Interviewer: The target is a bacterial MerR family transcriptional regulator, possibly just one domain of it, with this sequence: MAVIRKKLFYKIGDVCKLCSIQPHVLRYWETEFTLLSPAKNRAGQRIYREKDLQLVQAIKQLLYQEGYTISGANKKLLDDGKSDLPLFKQSFKADQGPALSEIQKELEEILKILD

The binder is a nanobody, starting from: QVQLVESGGGLVQAGGSLRLSCAVSGRTYLVIFVGWFRQAPGKEREFVAGIFWVTGTTYVADSAKGRFTISRDNAKNSVYLQMDSLKPEDTALYYCAAQSPFNPNQSLSESSFAYWGQGTQVTVSS

Predicted structure:
């Protein structure tokens, strides 16, 4: 039986405080990092999720501790994302039903990023 | 890429306490959520408690509420499970597990966790 974590949503001010990053730097990274693409609510405000906070921390580590360029860090995160996708790891198993359609939606979203 | 090593298990009398540790090493930016699972003999593995790496927000299963506390020390790349008021039914192999930020499945089921430790045994005698 699957138990789903409550989804937590954050505004840009929360992200900047939690991740120790200036808003203009975060907005610039959003233009440069494919996987850092927060949704917007009906009022046009950016909505971040836990994965976005972790991606900001990953970007900080790659740029500031490991010496990547921005383009190199973007490529690195995309490569890491490929290796961790459940669908790529389960390519030899056939799955049917509603769970498969949910997985297809997520895979299509990720494939748009990789194109 | 990410390695998880549990420690702190052992034998304890009912009503006693233990503190489990999970050391996270490797590419720690691939870790968004660290959880503890346990598996008693003849039972399925079940979620016990978990914590978000960046925010520290915690989740504790109903069976453990009020008795178990999860915490993290990011400077040591470690997650701790403090287990108080232990009961014989808490006897199990306890696993540390972690989710990656790239997995769209946000459930607390085993299949949503990309990285697993070897487990540490907790035995509670009556």
């Amino acid at each position: 039986m699957a138990v789903i974590r409550k989804k937590l949503f954050y505004k840009i001010g929360d992200v900047c405080k939690l991740c120790s990053i200036q808003p203009h730097v975060l907005r610039y990274w959003e233009t440069e990092f494919t996987l850092l693409s927060p949704a917007k609510n009906r009022a046009g405000q950016r909505i971040y999720r836990e994965k976005d906070l972790q991606l900001v921390q990953a970007i900080k580590q790659l740029l500031y501790q490991e010496g990547y360029t921005i383009s190199g860090a973007n490529k690195k995160l995309l490569d890491d994302g490929k290796s961790d996708l459940p669908l790529f790891k389960q390519s030899f198993k056939a799955d049917q039903g509603p769970a498969l359609s949910e997985i297809q939606k997520e895979l299509e979203e990720i494939l748009k990023i990789l194109d | 890429q990410v390695q998880l090593v549990e420690s702190g298990g052992g034998l304890v009398q009912a009503g006693g306490s233990l503190r489990l540790s999970c050391a996270v090493s490797g590419r720690t930016y691939l870790v968004i959520f660290v959880g503890w699972f346990r598996q008693a003999p003849g039972k399925e593995r079940e979620f016990v408690a978990g914590i978000f790496w960046v925010t520290g927000t915690t989740y504790v299963a109903d069976s453990a509420k009020g008795r178990f506390t999860i915490s993290r020390d990011n400077a040591k790349n470690s997650v701790y499970l403090q287990m108080d008021s232990l009961k014989p039914e808490d006897t199990a192999l306890y696993y540390c597990a972690a989710q990656s930020p790239f997995n769209p499945n946000q459930s607390l089921s085993e299949s949503s966790f990309a990285y697993w430790g070897q487990g540490t045994q907790v035995t509670v005698s009556s």

Where does it sit?

Designer: Its CDR loops meet the target's N-terminal loop around Arg5, a helix running through Glu50 and Gln54, and another carrying Asp80 and Asp84. Numbering is sequential along each chain, not an antibody scheme. Every structure and outcome here is a computational prediction, not a measurement.

Interviewer: Take the binder mutations Val31 to Ile, Phe52 to Gln, Tyr59 to Met and Phe102 to Ile together.

Designer: Val31's backbone hydrogen-bonds to target Gln54, Phe52 and Tyr59 lie against target Arg5, and Phe102 rests on target Leu35, Asp80, Gly81 and Asp84. The variant ranks far lower, with no reliable pose. Lost aromatic surface may matter, but no single mutation can be blamed.

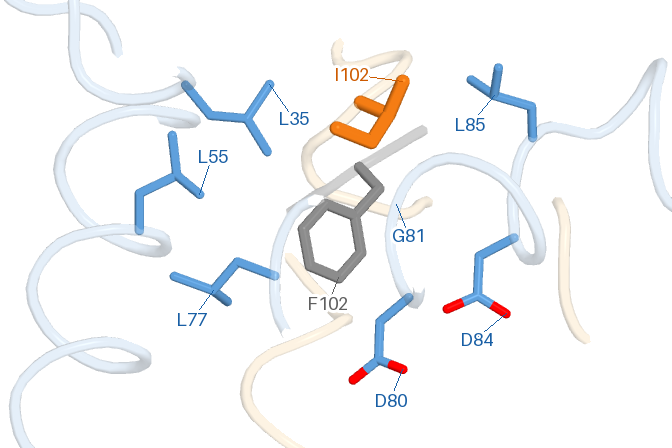
Phe102 to Ile near target Leu35, Asp80 and Asp84, with the old side chain gray, the new orange and target residues blue. Only one of the repeated predictions is pictured each time, with dashes for its possible hydrogen bonds; the text goes by what most predictions agree on, which may be fewer bonds.

Interviewer: What about Ile32 to Asn, Phe52 to Asn, Trp53 to Gln and Thr55 to Phe?

Designer: Ile32, Phe52 and Thr55 all contact target Glu50, Thr55 through a hydrogen bond, while Trp53 grazes target Gln54. The combination is predicted to impair binding severely. No trustworthy placement emerges to show why.

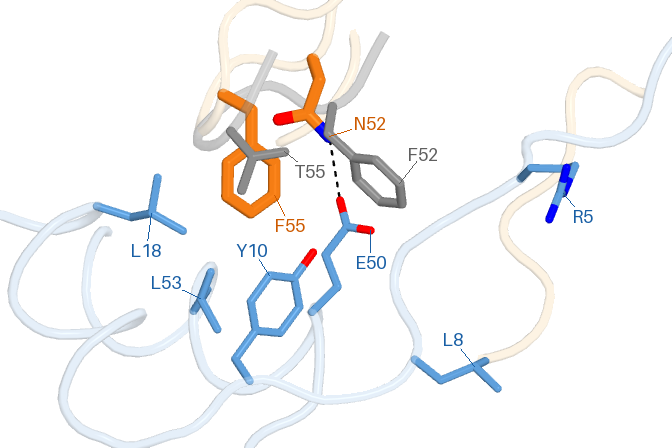
Thr55 to Phe and Phe52 to Asn near target Arg5, Tyr10 and Glu50.

Interviewer: And Tyr29 to Met, Ser100 to Thr, Pro101 to His and Ser109 to Val?

Designer: Tyr29 covers target Ala58, Gln61, Leu62 and Leu77 and hydrogen-bonds to Asp80. Ser100 meets target Asp84, Pro101 meets target Gln54, and Ser109 has no steady partner. This ranks far lower, again with an uncertain pose. Losing the well-connected tyrosine is one possible cause.

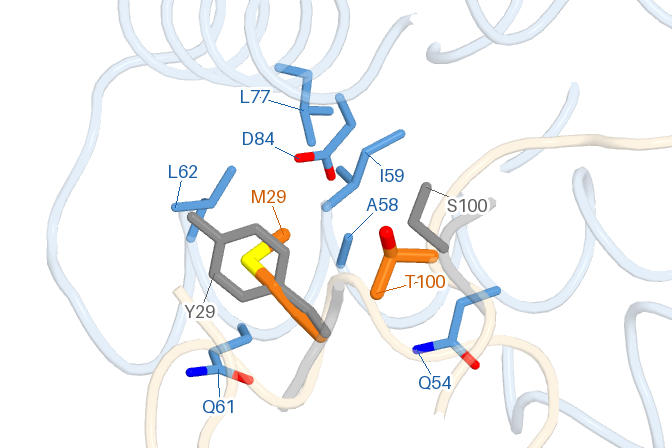
Tyr29 to Met and Ser100 to Thr, overlaid on the earlier pose near target Ala58, Leu62 and Asp84.

Interviewer: How about Arg27 to Lys, Tyr29 to Arg, Val54 to Ile and Thr55 to Gln?

Designer: Arg27 sits near the target's similarly charged Lys76, and Val54 against target Leu53 and Gln54, with Tyr29 and Thr55 as described. Predicted binding is greatly impaired, and no dependable pose explains it. The starting design remains the parent sequence.

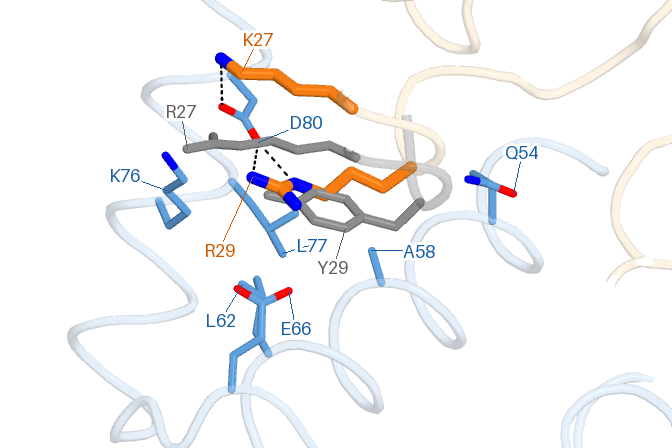
Tyr29 to Arg and Arg27 to Lys near target Leu62, Lys76 and Asp80.

Interviewer: What does Asn105 to Asp do alone?

Designer: Asn105, in CDR3, makes no lasting target contact. The rank is essentially unchanged. Aspartate finds no partner either, so the mutation is left behind.

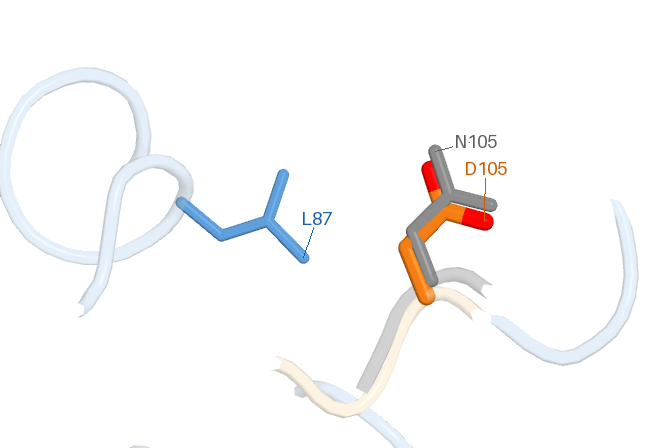
Asn105 to Asp with target Leu87.

Interviewer: And Pro101 to Leu?

Designer: This CDR3 proline touches only target Gln54. The variant ranks higher and becomes the parent sequence. Leucine reaches target Lys51 and Leu55 as well, and binder Val54 gains contact with target Gln57. The longer nonpolar side chain probably covers more of the helix, including the lysine's hydrocarbon stem.

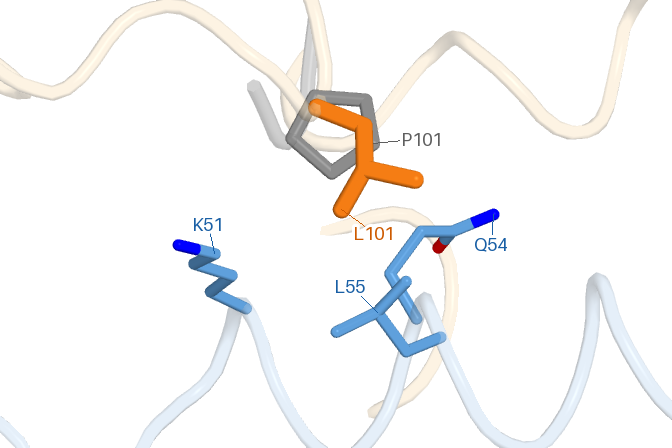
Pro101 to Leu beside target Lys51, Gln54 and Leu55.

Interviewer: What happens with Trp53 to Tyr?

Designer: Trp53, in CDR2, only brushes target Gln54. Predicted binding stays about level, and the parent sequence stands. Tyrosine is equally peripheral, though binder Thr55 loses its contact and hydrogen bond with target Glu50.

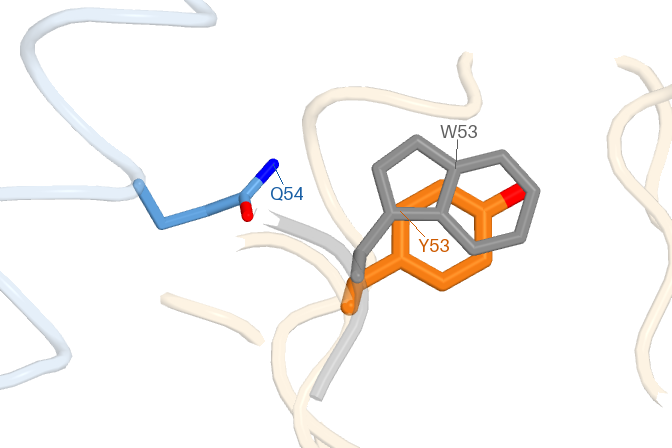
Trp53 to Tyr beside target Gln54.

Interviewer: And its neighbour, Phe52 to Leu?

Designer: In this parent sequence, Phe52 lies against target Lys6 and Glu50. The variant ranks about the same and is not kept. Leucine retains only Glu50, and binder Thr55 loses that residue, while binder Gln106 picks up target Arg5. The gain may offset the losses.

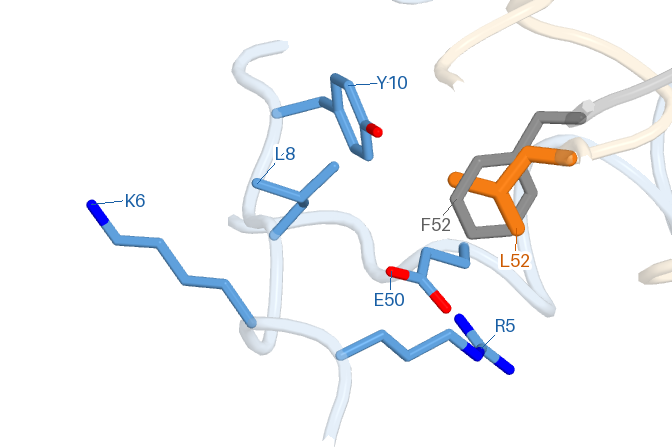
Phe52 to Leu near target Arg5, Lys6 and Glu50.

Interviewer: How does Asn105 to Thr fare?

Designer: Asn105 now skims target Arg5. There is no appreciable change in rank, so asparagine stays. Threonine hydrogen-bonds to Arg5 through its backbone, which may explain why side-chain identity matters little.

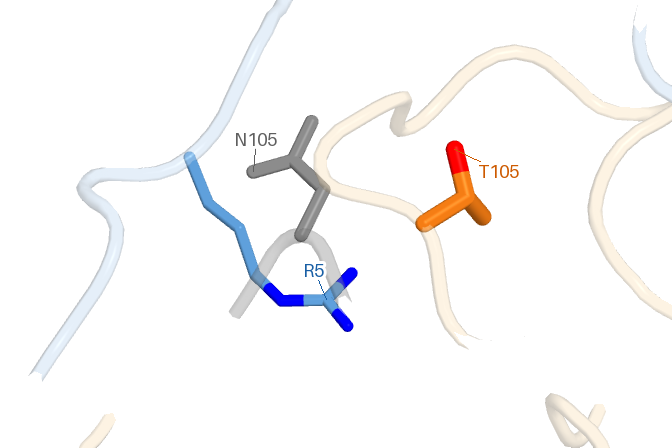
Asn105 to Thr beside target Arg5.

Interviewer: Consider Ile32 to Thr, Phe33 to Trp, Ser100 to Trp and Leu101 to Met.

Designer: Ile32 contacts target Glu50, Lys51 and Gln54, and Phe33 currently has no steady partner. Ser100 hydrogen-bonds to target Asp84, and Leu101 spans target Lys51, Gln54 and Leu55. The variant ranks far lower. The pose shifts: Trp100 lies on target Asp84, Leu85 and Phe88 without the hydrogen bond, Thr32 and Met101 both miss Lys51, and binder Thr55 and Thr57 lose target Glu50 and Leu8. The added bulk may displace the loops.

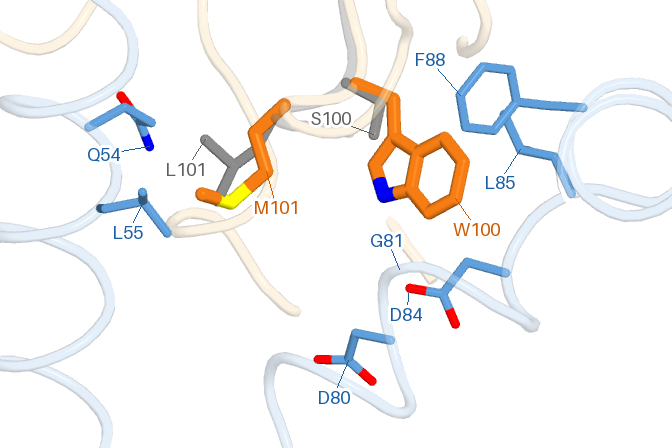
Leu101 to Met and Ser100 to Trp near target Leu55, Asp84 and Phe88, with the old binder overlaid on the new pose.

Interviewer: What about Thr57 to Leu?

Designer: Thr57, in CDR2, rests on target Leu8. Predicted binding hardly moves, and threonine is retained. Leucine makes the same contact, so extra hydrophobic surface apparently adds little.

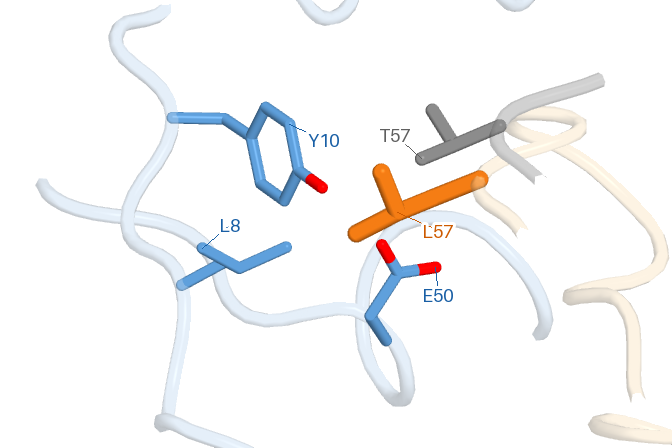
Thr57 to Leu near target Leu8 and Tyr10.

Interviewer: And Tyr59 to Asp?

Designer: By now this CDR2 tyrosine only grazes target Lys6 and Leu8. The mutation is predicted to improve binding and joins Leu101 in the parent sequence. Aspartate forms a salt bridge with target Arg5, and its negative charge likely suits this basic stretch.

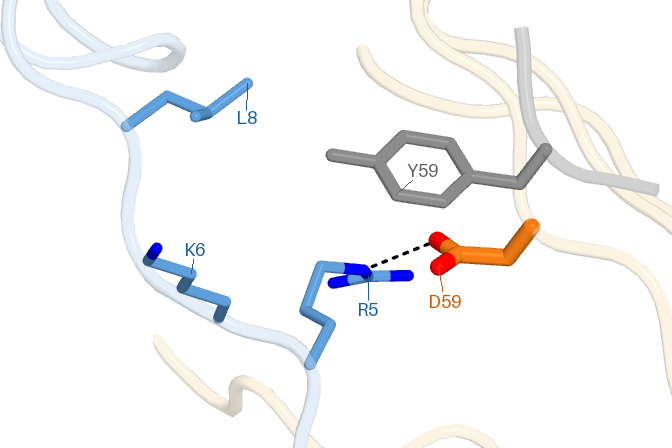
Tyr59 to Asp near target Arg5, Lys6 and Leu8.

Interviewer: Take Thr28 to Leu, Tyr29 to Arg, Phe52 to Glu and Thr57 to Ile.

Designer: Thr28 brushes target Gln54 and Gln61, and Tyr29 lies on target Ala58, Gln61 and Leu62 while bonding to Asp80. Phe52 touches target Arg5 and Glu50, and Thr57 target Leu8. This ranks far lower. Arg29 and Glu52 form salt bridges with target Asp80 and Arg5, but sit near like charges, target Lys76 and Glu50 respectively. Arg29 also gives up Gln61 and Leu62, and binder Thr55 loses Glu50. Repulsion and lost packing plausibly outweigh the bridges.

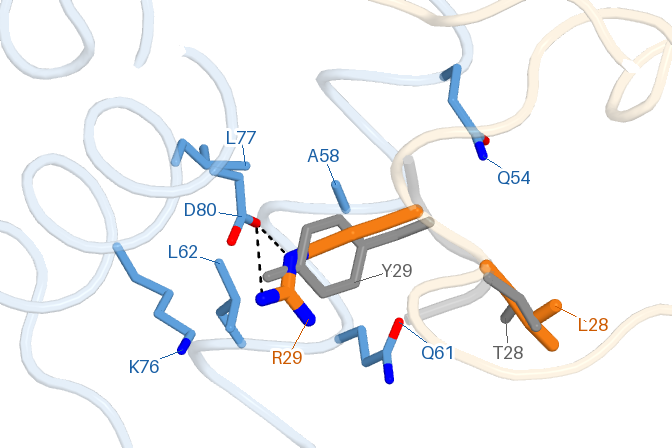
Tyr29 to Arg and Thr28 to Leu near target Gln54, Lys76 and Asp80.

Interviewer: How about Ile32 to Leu, Phe52 to Tyr, Thr55 to Ser and Ser112 to Ala?

Designer: Ile32, Phe52 and Thr55 cluster around target Glu50, with Phe52 also on target Arg5 and Thr55 on target Tyr10. Ser112 has no steady contact. The variant ranks higher, and all four mutations enter the parent sequence. Tyr52 keeps the ring contacts and adds hydrogen bonds to Arg5 and the backbone of target Lys6. Ser55 still bonds to Glu50, and Leu32 touches only Glu50. Binder Thr58 and Asp59 also bond to Lys6, although Asp59 now contacts Arg5 without a salt bridge. This network may explain the gain, but no mutation is isolated.

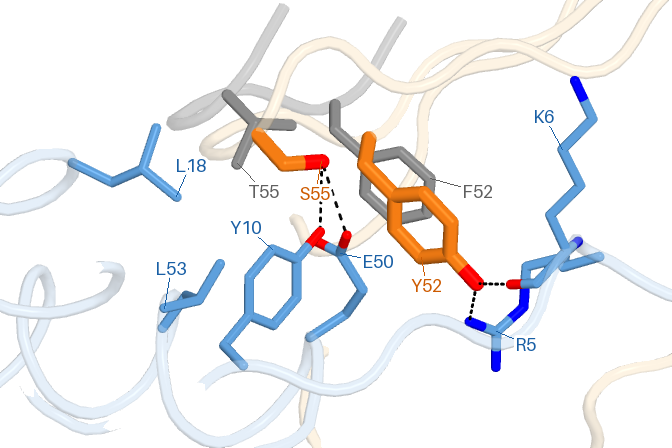
Thr55 to Ser and Phe52 to Tyr near target Arg5, Lys6 and Glu50.

Interviewer: What does Asp59 to Arg do?

Designer: Asp59 sits against target Arg5 and Lys6, hydrogen-bonding to the latter's backbone. Reversing its charge is predicted to impair binding. Arg59 has no stable contact, the pose moves, and binder Phe33 and Tyr52 lose Arg5. Repulsion from the basic loop is the likely reason, and aspartate stays.

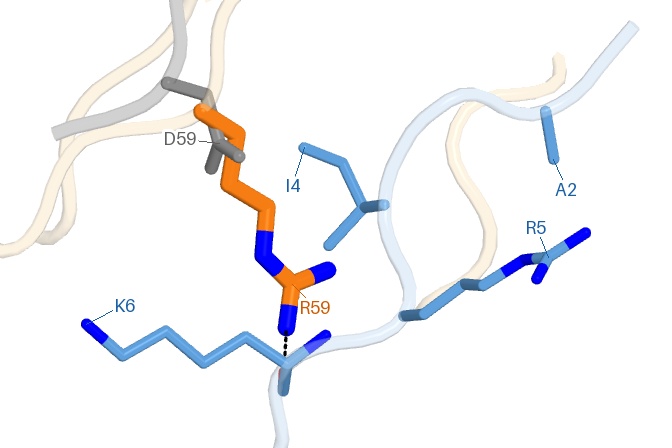
Asp59 to Arg near target Ile4, Arg5 and Lys6.

Interviewer: And Ser111 to Asp?

Designer: Ser111, in CDR3, has no consistent partner. The variant ranks level with the parent sequence and is set aside. Aspartate only skims target Lys93, probably too loosely for the opposite charges to count.

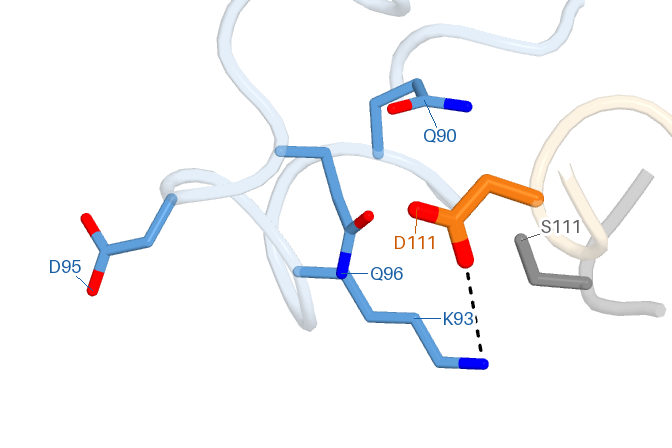
Ser111 to Asp near target Gln90 and Lys93.

Interviewer: What about Ser55 to Glu?

Designer: Ser55 hydrogen-bonds to target Glu50. The variant ranks lower, so serine stays. Glutamate loses that bond and lies against target Tyr10 and Leu53, although binder Tyr52 gains a bond to Glu50. Earlier variants lose position 55's bond without dropping, so the likelier problem is a negative charge beside an acid and nonpolar surface.

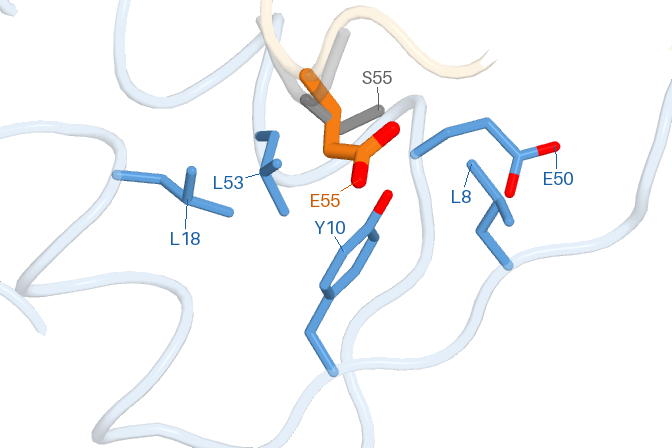
Ser55 to Glu near target Tyr10, Glu50 and Leu53.

Interviewer: And Leu32 to Asn, Tyr52 to Asn, Asp59 to Tyr and Gln106 to Glu?

Designer: Leu32 contacts target Glu50, while Tyr52 and Asp59 engage target Arg5 and Lys6. Binder Gln106 pairs backbones with Arg5 and hydrogen-bonds to the target's Glu106. Together they are predicted to impair binding. Tyr59 preserves its position's contacts, but Asn32 only grazes the target and Asn52 loses Lys6. The new glutamate gains a salt bridge with target Arg49 but drops both of glutamine's bonds. Binder Thr58 and Leu108 also lose backbone bonds to target Lys6 and Val3, suggesting a looser hold on that loop.

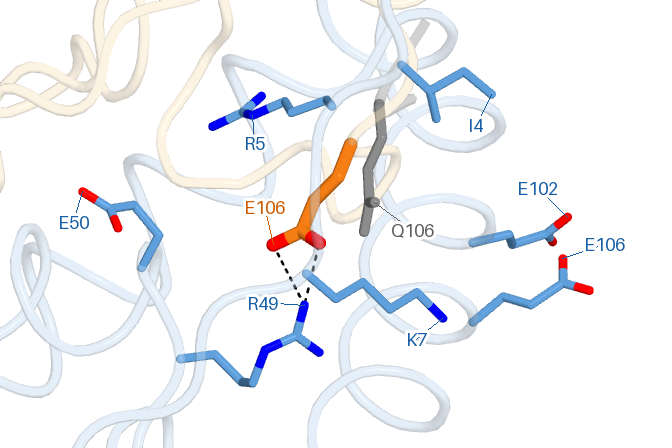
Binder Gln106 to Glu near target Arg5, Arg49 and Glu106.

Interviewer: Which design comes out best?

Designer: The one carrying Leu32, Tyr52, Ser55, Asp59, Leu101 and Ala112. It ranks far higher than the start, and its interface is predicted with confidence: QVQLVESGGGLVQAGGSLRLSCAVSGRTYLVLFVGWFRQAPGKEREFVAGIYWVSGTTDVADSAKGRFTISRDNAKNSVYLQMDSLKPEDTALYYCAAQSLFNPNQSLSESAFAYWGQGTQVTVSS

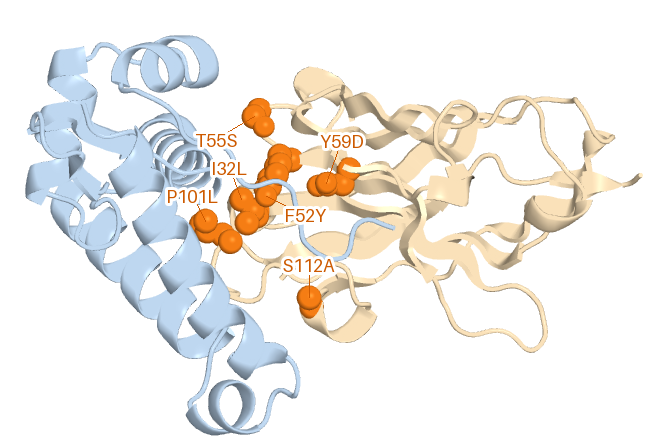
The final complex, with the target pale blue, the binder pale orange and side chains that differ from the start as orange spheres.

Interviewer: So what does this target want from a binder?

Designer: The predictions favor a nonpolar leucine at binder position 101 against the target's Lys51 to Leu55 stretch, and aspartate at 59 facing the basic N-terminal loop. These changes each rank higher alone. The best design also has a hydrogen-bonding aromatic at 52 between target Arg5 and Glu50, a small hydroxyl residue at 55, and backbone bonds to that loop from 58, 106 and 108. Tyr29 and Phe102 cover the helices and seem worth keeping, though neither is changed alone. Positions 53, 57, 105 and 111 tolerate the substitutions tried.

The predictions disfavor positive charge at 59 and negative charge at 55. Less certainly, they warn against bulk at 100, stripping several aromatics at once, and salt bridges that bring a like charge close by.